Designing a nanobody against a Clostridium ATP-binding cassette domain-containing protein

Target: MIEIRRLNKSYKNNVIFNECTISFESNKINFLMGANGQGKTTLFKCLLNLDNYSGEILFDDYKFKDIINNIFAIYDDSPLYLNLTGLQNISIFLERKVSKHEYEAFQNILSNRILERKVREYSYGQKKILSIIIAFLKAPKYLIIDEISNGLDFETMIWLKDNLKLLSKNTTIIATGHQFEFYNNIIDNLYIINDKKIVQVDKKFKDKGLSSVYEQFISKH

Starting nanobody, numbered sequentially along the chain: EVQLVESGGGQVETGGSLRLSCQASGSSFGSYNMAWFRQRPGKEREFVATIFGIPAVTTYGSSVKGRFTISRDNAKSTVYLQMNSLKPEDTAVYYCYALLNGRESWGQGTQVTVSS

Computed backbone of the complex, before any changes:
């Protein structure tokens, strides 16, 4: 599991987290809900060791430095190499060549013609699909997802939901986003950022739906 | 919807090997996410291995990693589970599973028994 112990994070006088202690369940889809500016991105930076903090973050009793090769992140501004092809990007992130079987499988989601073009020529949706392909090929033990459902067509969203559901059987996932219909019925656990802390929501959230929970606990204005 | 038929189960001694097969019918196989689950005596159904249709990635449960190998032959609409170094705790009913577009399909299961 991913454990957060007495997390404190501030930017000058702006306190984001204050003595935050929470755990995310292993091999589950853990969804993090909160209003914009409440600390979702700050938490992800702390989890990825991209910003300093006090307290402790453990991944199955290991620190980030010990699991750096087993964690991956997908976010809206993922750093793709725009002057390289889709295949070259995949090979760089995997640190190996793509196998013939993998190449043939990609044709169902991103055609060979697109994979062989420079990423700068990709649509916004095609760049997202490429980032998702890379994440699945890496098959990390920990996956952090920030806002990836925007701009995907309906069939691609169904494909992504199926693959995330299966991947979570052997990957601990922390995800966030505002596309609640995408995450409905696939998440295992719901967490809310509120008042500089993170709390887990009772499993009864599954009966209400994410939009209703958001309106009840987050959207008060 | 896809129909799944497992085969290749049976009895084997500890340290032995078996290969399970799952034949799929009724739709395009290459896009399906395929998996094996098992139900050990007195326990709930548990994850064994998956092979995604896209991307073609495999993942394994911790108790079987390094001993079991999942593979697929899209031309034959078949997924395989090669089980090596079998242990008595691998005794279970093994279920083939398919997922496409939110639609789940299960096989009827095949018994694997590993004797001491």
């Amino acid at each position: 599991m991913i454990e957060i112990r007495r997390l404190n994070k501030s930017y000058k006088n702006n306190v984001i987290f204050n003595e935050c202690t929470i755990s995310f369940e292993s091999n589950k889809i853990n969804f993090l809900m909160g209003a914009n500016g409440q600390g979702k991105t700050t938490l992800f930076k702390c989890l990825l060791n991209l910003d300093n903090y006090s307290g402790e973050i453990l991944f199955d009793d290991y620190k980030f430095k010990d699991i750096i090769n087993n964690i991956f992140a997908i976010y809206d501004d993922s750093p793709l190499y725009l002057n390289l092809t889709g295949l070259q990007n995949i090979s760089i992130f995997l640190e190996r060549k793509v196998s013939k079987h993998e190449y043939e499988a990609f044709q169902n989601i991103l055609s060979n013609r697109i994979l062989e073009r420079k990423v700068r020529e990709y649509s916004y949706g095609q760049k997202k699909i490429l980032s998702i392909i890379i994440a699945f090929l890496k098959a990390p033990k920990y996956l952090i997802i920030d806002e990836i459902s925007n701009g995907l067509d309906f069939e691609t969203m169904i494909w992504l939901k199926d693959n995330l559901k299966l991947l979570s059987k052997n990957t601990t996932i922390i995800a966030t986003g505002h596309q609640f219909e995408f995450y409905n019925n696939i998440i295992d656990n719901l967490y809310i950022i509120n008042d500089k802390k993170i709390v887990q929501v009772d499993k009864k959230f599954k009966d209400k739906g994410l939009s209703s929970v958001y309106e009840q606990f987050i959207s008060k204005h | 919807e896809v129909q799944l038929v497992e085969s290749g189960g049976g009895q084997v001694e500890t340290g032995g090997s078996l290969r399970l097969s799952c034949q799929a019918s009724g739709s395009s196989f290459g896009s399906y996410n395929m998996a094996w689950f098992r139900q050990r005596p007195g326990k709930e159904r548990e994850f064994v291995a998956t092979i995604f249709g896209i991307p073609a990635v495999t993942t394994y449960g911790s108790s079987v990693k390094g001993r079991f190998t999942i593979s697929r032959d899209n031309a034959k609409s078949t997924v395989y589970l090669q089980m090596n170094s079998l242990k008595p705790e691998d005794t279970a009913v093994y279920y083939c599973y398919a997922l496409l577009n939110g639609r789940e399909s299960w096989g009827q299961g095949t018994q694997v028994t590993v004797s001491s």

All structures and mutation effects here come from computer prediction, and none has been measured.

The starting nanobody serves as the template. What does S31H+N33Y+L99H do, given that Ser31 has no steady contact, Asn33 rests on target Leu166, and Leu99 on target Asp162 and Leu166? Predicted binding is greatly reduced, and no reliable pose emerges. Rings at 33 and 99 may crowd the target's Leu166, though no single mutation can be blamed.

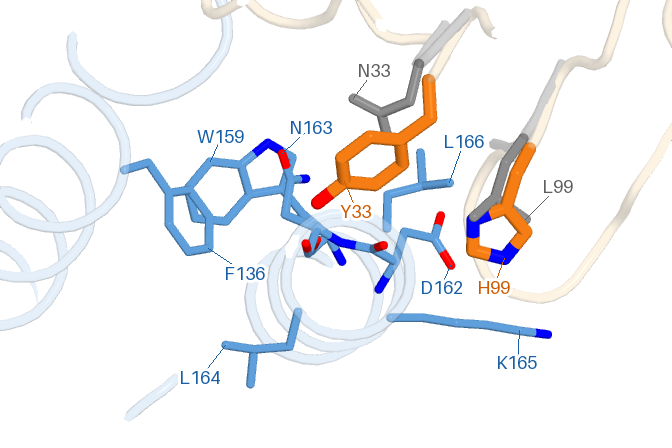
L99H and N33Y overlaid on the template's pose near target Asp162 and Leu166, with old side chains gray, new ones orange and target residues blue. Here and below, any dashes link polar atoms that lie close in one sampled model; the description keeps to bonds found in a majority of the models.

Ser28 has no steady contact, while in CDR2, Phe52 meets target Leu166 and Leu167, and Ile54 meets target Ala105, Asn108 and Ile109, with a backbone hydrogen bond to Trp159. How does S28G+F52Y+I54R fare? It is a poorer predicted binder. Its placement is uncertain, so contacts cannot say why.

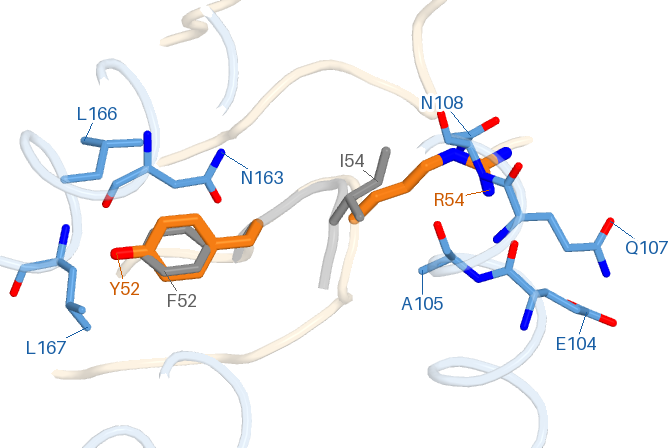
I54R and F52Y overlaid on the template's pose near target Asn108, Leu166 and Leu167.

What about F52Y+L100R+G102L? Phe52 lies on the target's leucine pair, and in CDR3, Leu100 grazes target Asp162 while Gly102 makes a backbone hydrogen bond to it. The combination is predicted to be beneficial and becomes the template. Tyr52 packs against target Asn163 and Leu166, Arg100 remains peripheral, and Leu102 keeps the bond while reaching target Lys161, Lys165 and Ile186. Added nonpolar contact at 102 and a hydroxyl near the asparagine could both contribute.

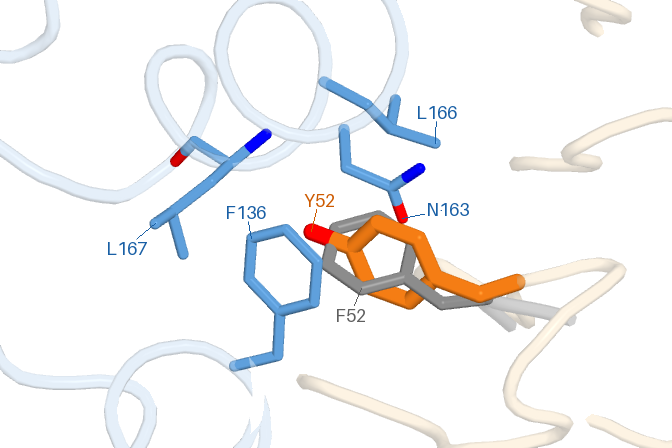
F52Y beside target Asn163, Leu166 and Leu167.

Ile54 now keeps just its backbone bond to target Trp159, Val57 touches target Leu137, and Leu99 lies across target Asp162, Lys165 and Leu166. What follows from I54A+V57P+L99D? It is expected to hurt badly, leaving no dependable pose. Possible causes include lost nonpolar bulk, a loop strained by proline, and a carboxylate beside the target's Asp162.

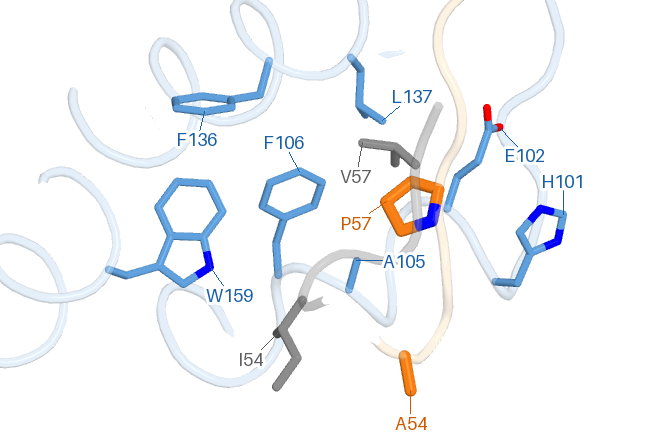
V57P and I54A near target Leu137 and Trp159.

How does Y52K alone affect a position that sits against target Asn163 and Leu166? It is computed to be strongly unfavorable, and the model finds no convincing arrangement. A flexible, charged lysine probably cannot replace a flat ring on this largely nonpolar patch.

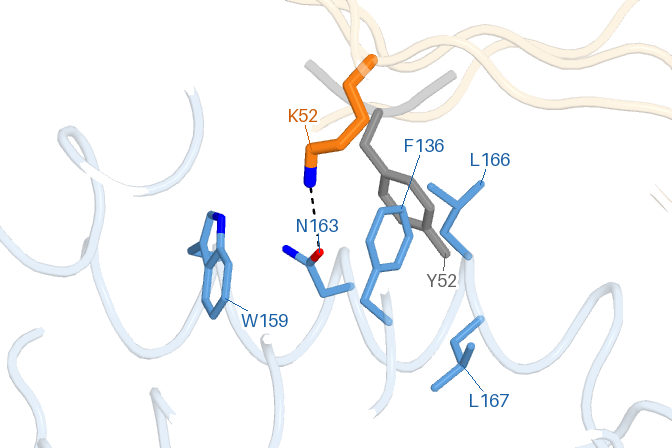
Y52K near target Asn163 and Leu166.

Gly30 has no steady contact, Ile54 bonds to target Trp159 through the backbone, and Val57 touches target Leu137. What is the effect of G30S+I54R+V57I? Predicted binding is improved, making this the template. Ser30 stays off the interface, Arg54 keeps the bond and adds packing on target Asn108, and Ile57 remains on Leu137. Longer side chains may fill the site better, but their shares are unknown. Both I54R and F52Y appeared in an earlier losing design, so a group's result need not apply to each member.

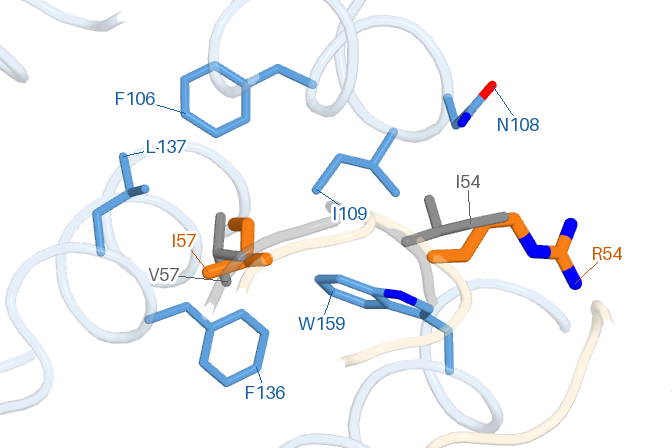
I54R and V57I near target Asn108, Leu137 and Trp159.

Gly53 in CDR2 makes no lasting contact with the target. What does G53A do? It is expected to help and is carried forward. Ala53 makes no lasting contact either, so the interface offers no explanation, although alanine may steady the loop by restricting its backbone.

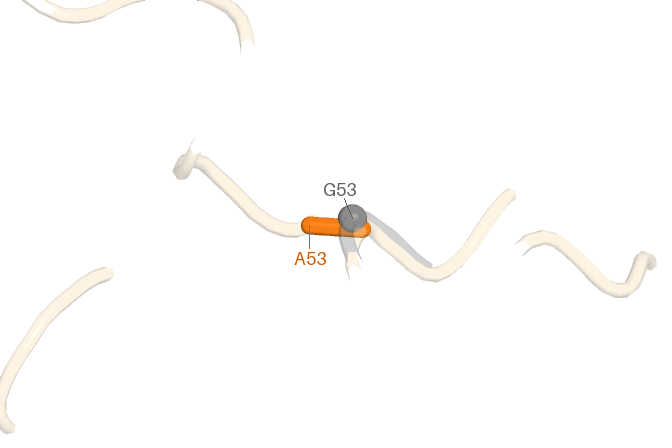
G53A, with no target residue close enough to draw.

Asn101 in CDR3 forms a backbone hydrogen bond with target Asp162. How does N101F compare? It is predicted to be neutral, and the template stays. Phe101 preserves the bond and touches target Ile158, while binder Thr59 loses target Ala139. The backbone seems to matter more here than the side chain.

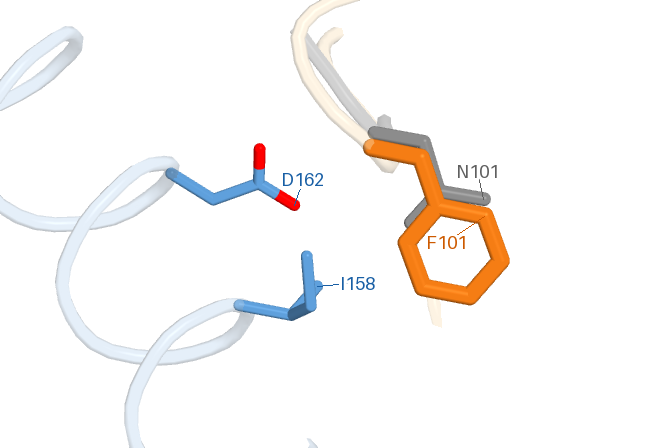
N101F beside target Ile158 and Asp162.

Tyr52 meets target Asn163 and Leu166, Arg54 engages target Asn108, Ile109 and Trp159, and Pro55 lies against target Ala105, Ile109 and Trp159. What happens with Y52R+R54S+P55R? This is a much poorer predicted binder. Arg52 hydrogen-bonds to target Asn163, Ser54 to the backbone of target Ala105, and Arg55 forms a salt bridge with target Glu104. These polar links apparently cannot repay the packing lost at the target's Ile109 and Trp159.

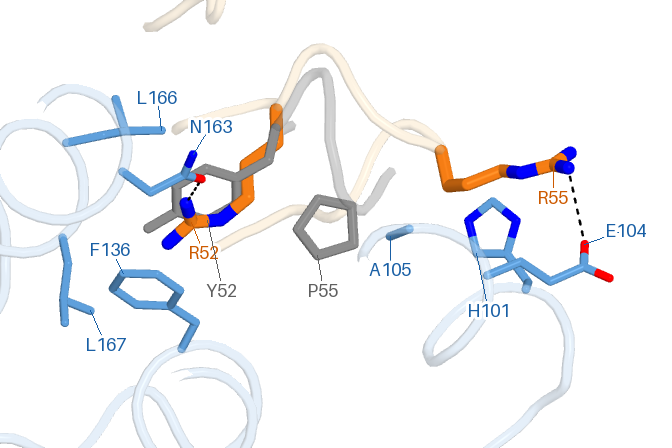
Y52R and P55R near target Glu104, Asn163 and Leu166.

Thr50 and Tyr97 both touch target Leu166, and Arg54 spans target Asn108, Ile109 and Trp159. Where does T50M+R54L+Y97V lead? Predicted binding is sharply reduced, with no trustworthy pose. Reshaping two neighbors of the target's Leu166 may spoil the fit, so this says little about leucine at 54.

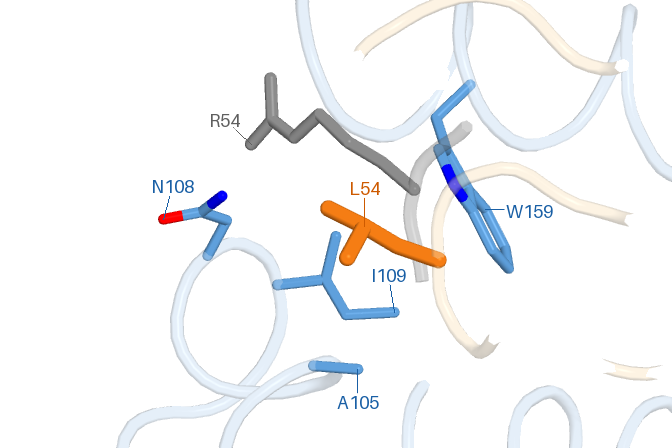
R54L near target Asn108, Ile109 and Trp159.

What does R54F do by itself, replacing the arginine that packs on target Asn108 and Ile109 and hydrogen-bonds to Asn108 and Trp159? It is computed to be favorable and joins the template. Phe54 packs against all three and makes a backbone hydrogen bond with target Asn163. An aromatic ring likely suits the isoleucine and tryptophan well enough to offset contacts lost by binder Asn33, Phe47 and Glu104.

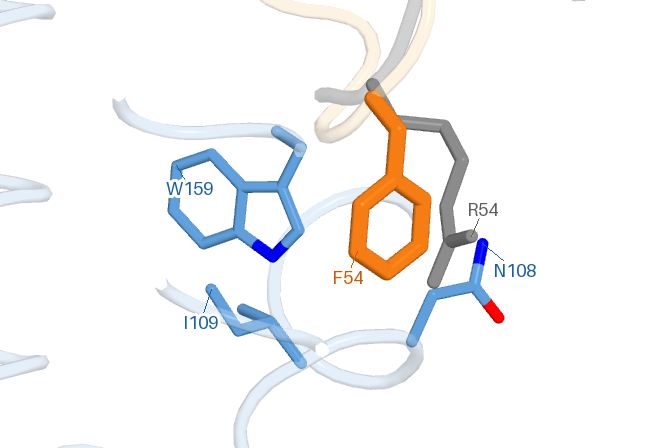
R54F among target Asn108, Ile109 and Trp159.

Thr59 in CDR2 rests on target Ala139. What comes of T59P? Predicted binding is essentially unchanged, so threonine stays. Pro59 touches target Phe136 and Leu137 instead, seemingly an even exchange of nonpolar contacts.

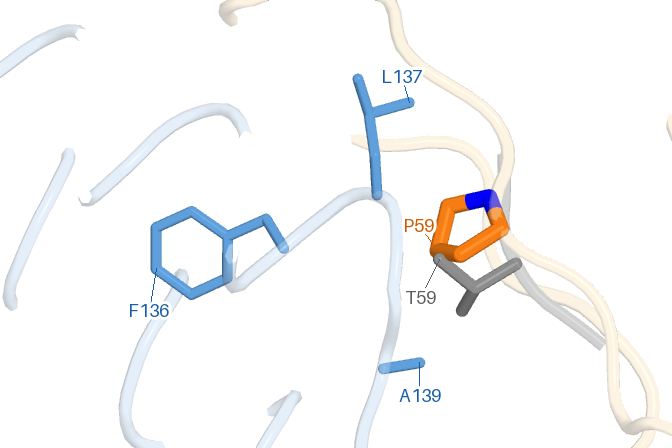
T59P near target Phe136, Leu137 and Ala139.

Pro55 sits against target Trp159. How does the design respond to P55D? The mutation is predicted to be highly deleterious. Asp55 holds no steady contact, and neighboring Phe54 loses target Asn108, Ile109 and Asn163. Proline probably supplies both a nonpolar face and the loop shape that positions Phe54.

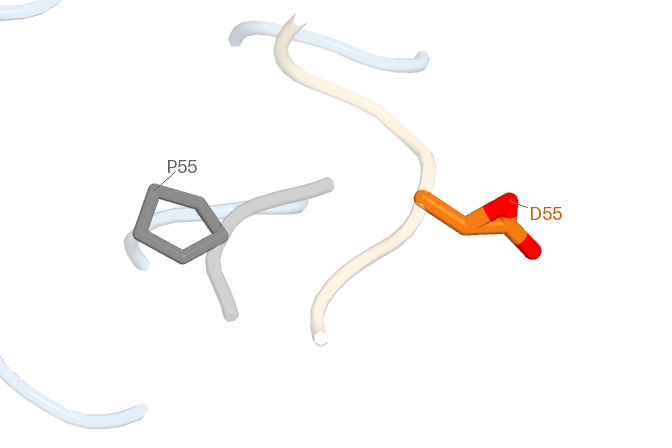
P55D, with the template overlaid on the new pose and no target residue close enough to draw.

Ser30 has no steady contact, Ile57 touches target Phe106 and Leu137, and Leu102 bonds to target Asp162 and packs on Lys165, Asn185 and Ile186. What does S30G+I57V+L102V yield? It is expected to hurt considerably. Val102 retains those partners, but Val57 only brushes target Glu102 and Leu137, and Phe54 loses target Trp159 and Asn163. Looser CDR2 packing is a plausible cause, though the mutations are not separated.

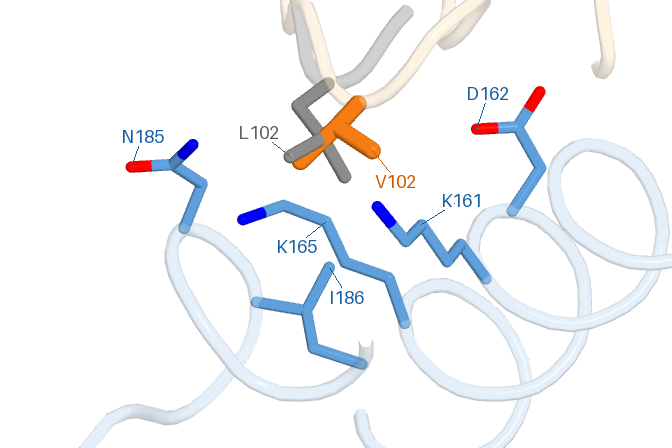
L102V near target Asp162, Lys165, Asn185 and Ile186.

What does P55R do on its own to the proline lying against target Trp159? The result is a far poorer predicted binder. Arg55 finds no stable partner, Tyr52 loses target Phe136, and Phe54 loses its bond to target Asn163. With either charge faring poorly, the likely issue is losing proline's shape and packing.

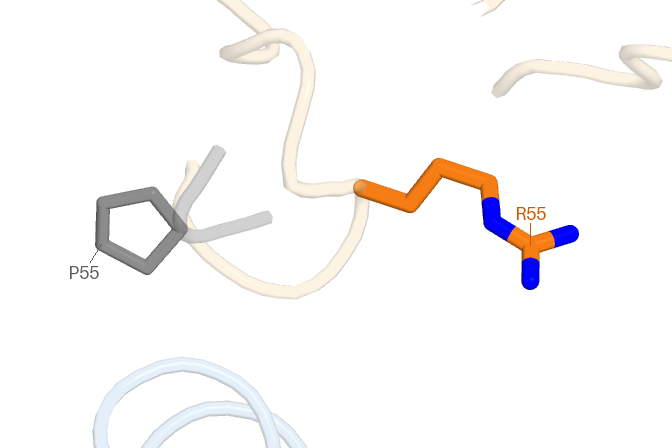
P55R, with the template overlaid on the new pose and no target residue close enough to draw.

Ala35 in CDR1 only grazes target Leu166. What is the effect of A35G? It is computed to be very unfavorable. Gly35 loses that touch, and Phe54 trades its packing on target Trp159 and bond to Asn163 for a backbone bond to Trp159. So light a contact hardly explains the drop; the methyl group may support the nanobody's own structure.

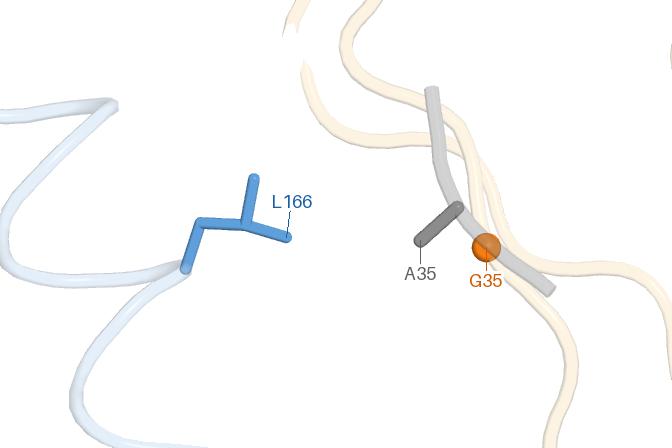
A35G near target Leu166.

Tyr52 meets target Phe136, Asn163 and Leu166, Phe54 meets target Asn108, Ile109, Trp159 and Asn163, and Leu102 meets target Asp162, Lys165, Asn185 and Ile186. How does Y52F+F54I+L102G, which restores their starting residues, fare? Predicted binding is greatly reduced. Phe52 misses target Phe136, Ile54 and Pro55 no longer pack on target Trp159, and Gly102 keeps only its backbone bond. Lost packing in both loops is the probable reason.

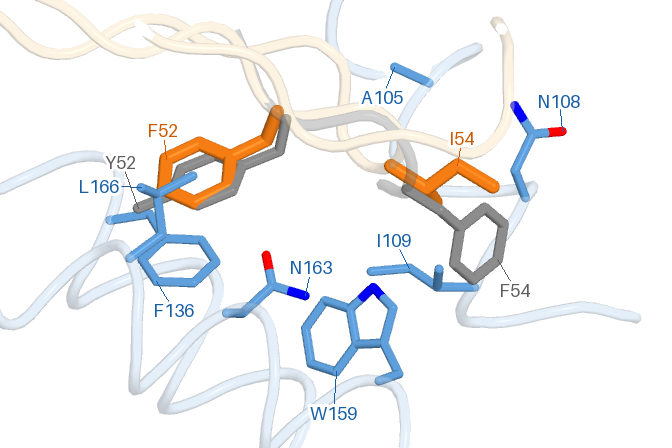
F54I and Y52F near target Ile109, Phe136, Trp159 and Leu166.

The best design is therefore the template carrying G30S+F52Y+G53A+I54F+V57I+L100R+G102L, a far better predicted binder than the start, with a confidently modelled interface.

Final sequence: EVQLVESGGGQVETGGSLRLSCQASGSSFSSYNMAWFRQRPGKEREFVATIYAFPAITTYGSSVKGRFTISRDNAKSTVYLQMNSLKPEDTAVYYCYALRNLRESWGQGTQVTVSS

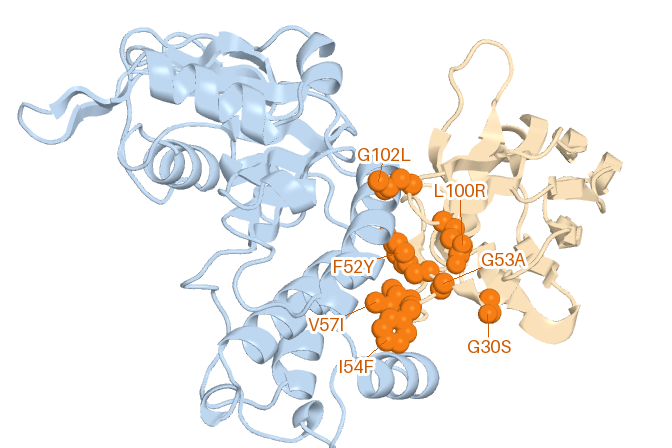
The final complex, with the target pale blue, the binder pale orange and side chains that differ from the start as orange spheres.

Against this target, the predictions favor close, largely nonpolar packing led by CDR2. They prefer an aromatic residue at binder position 52 against target Phe136, Asn163 and Leu166, phenylalanine at 54 against target Asn108, Ile109 and Trp159, proline at 55, and alanine over glycine at 35 and 53. Isoleucine at 57, on target Phe106 and Leu137, and leucine at 102, by target Lys165 and Ile186, are supported only in combinations.

The favored design also keeps binder Thr50, Tyr97 and Leu99 around target Leu166, along with CDR3's backbone bonds to target Asp162. Binder positions 59 and 101 tolerate the substitutions tried. The predictions argue against lysine at 52, either charge at 55, and giving up nonpolar packing for new hydrogen bonds or salt bridges.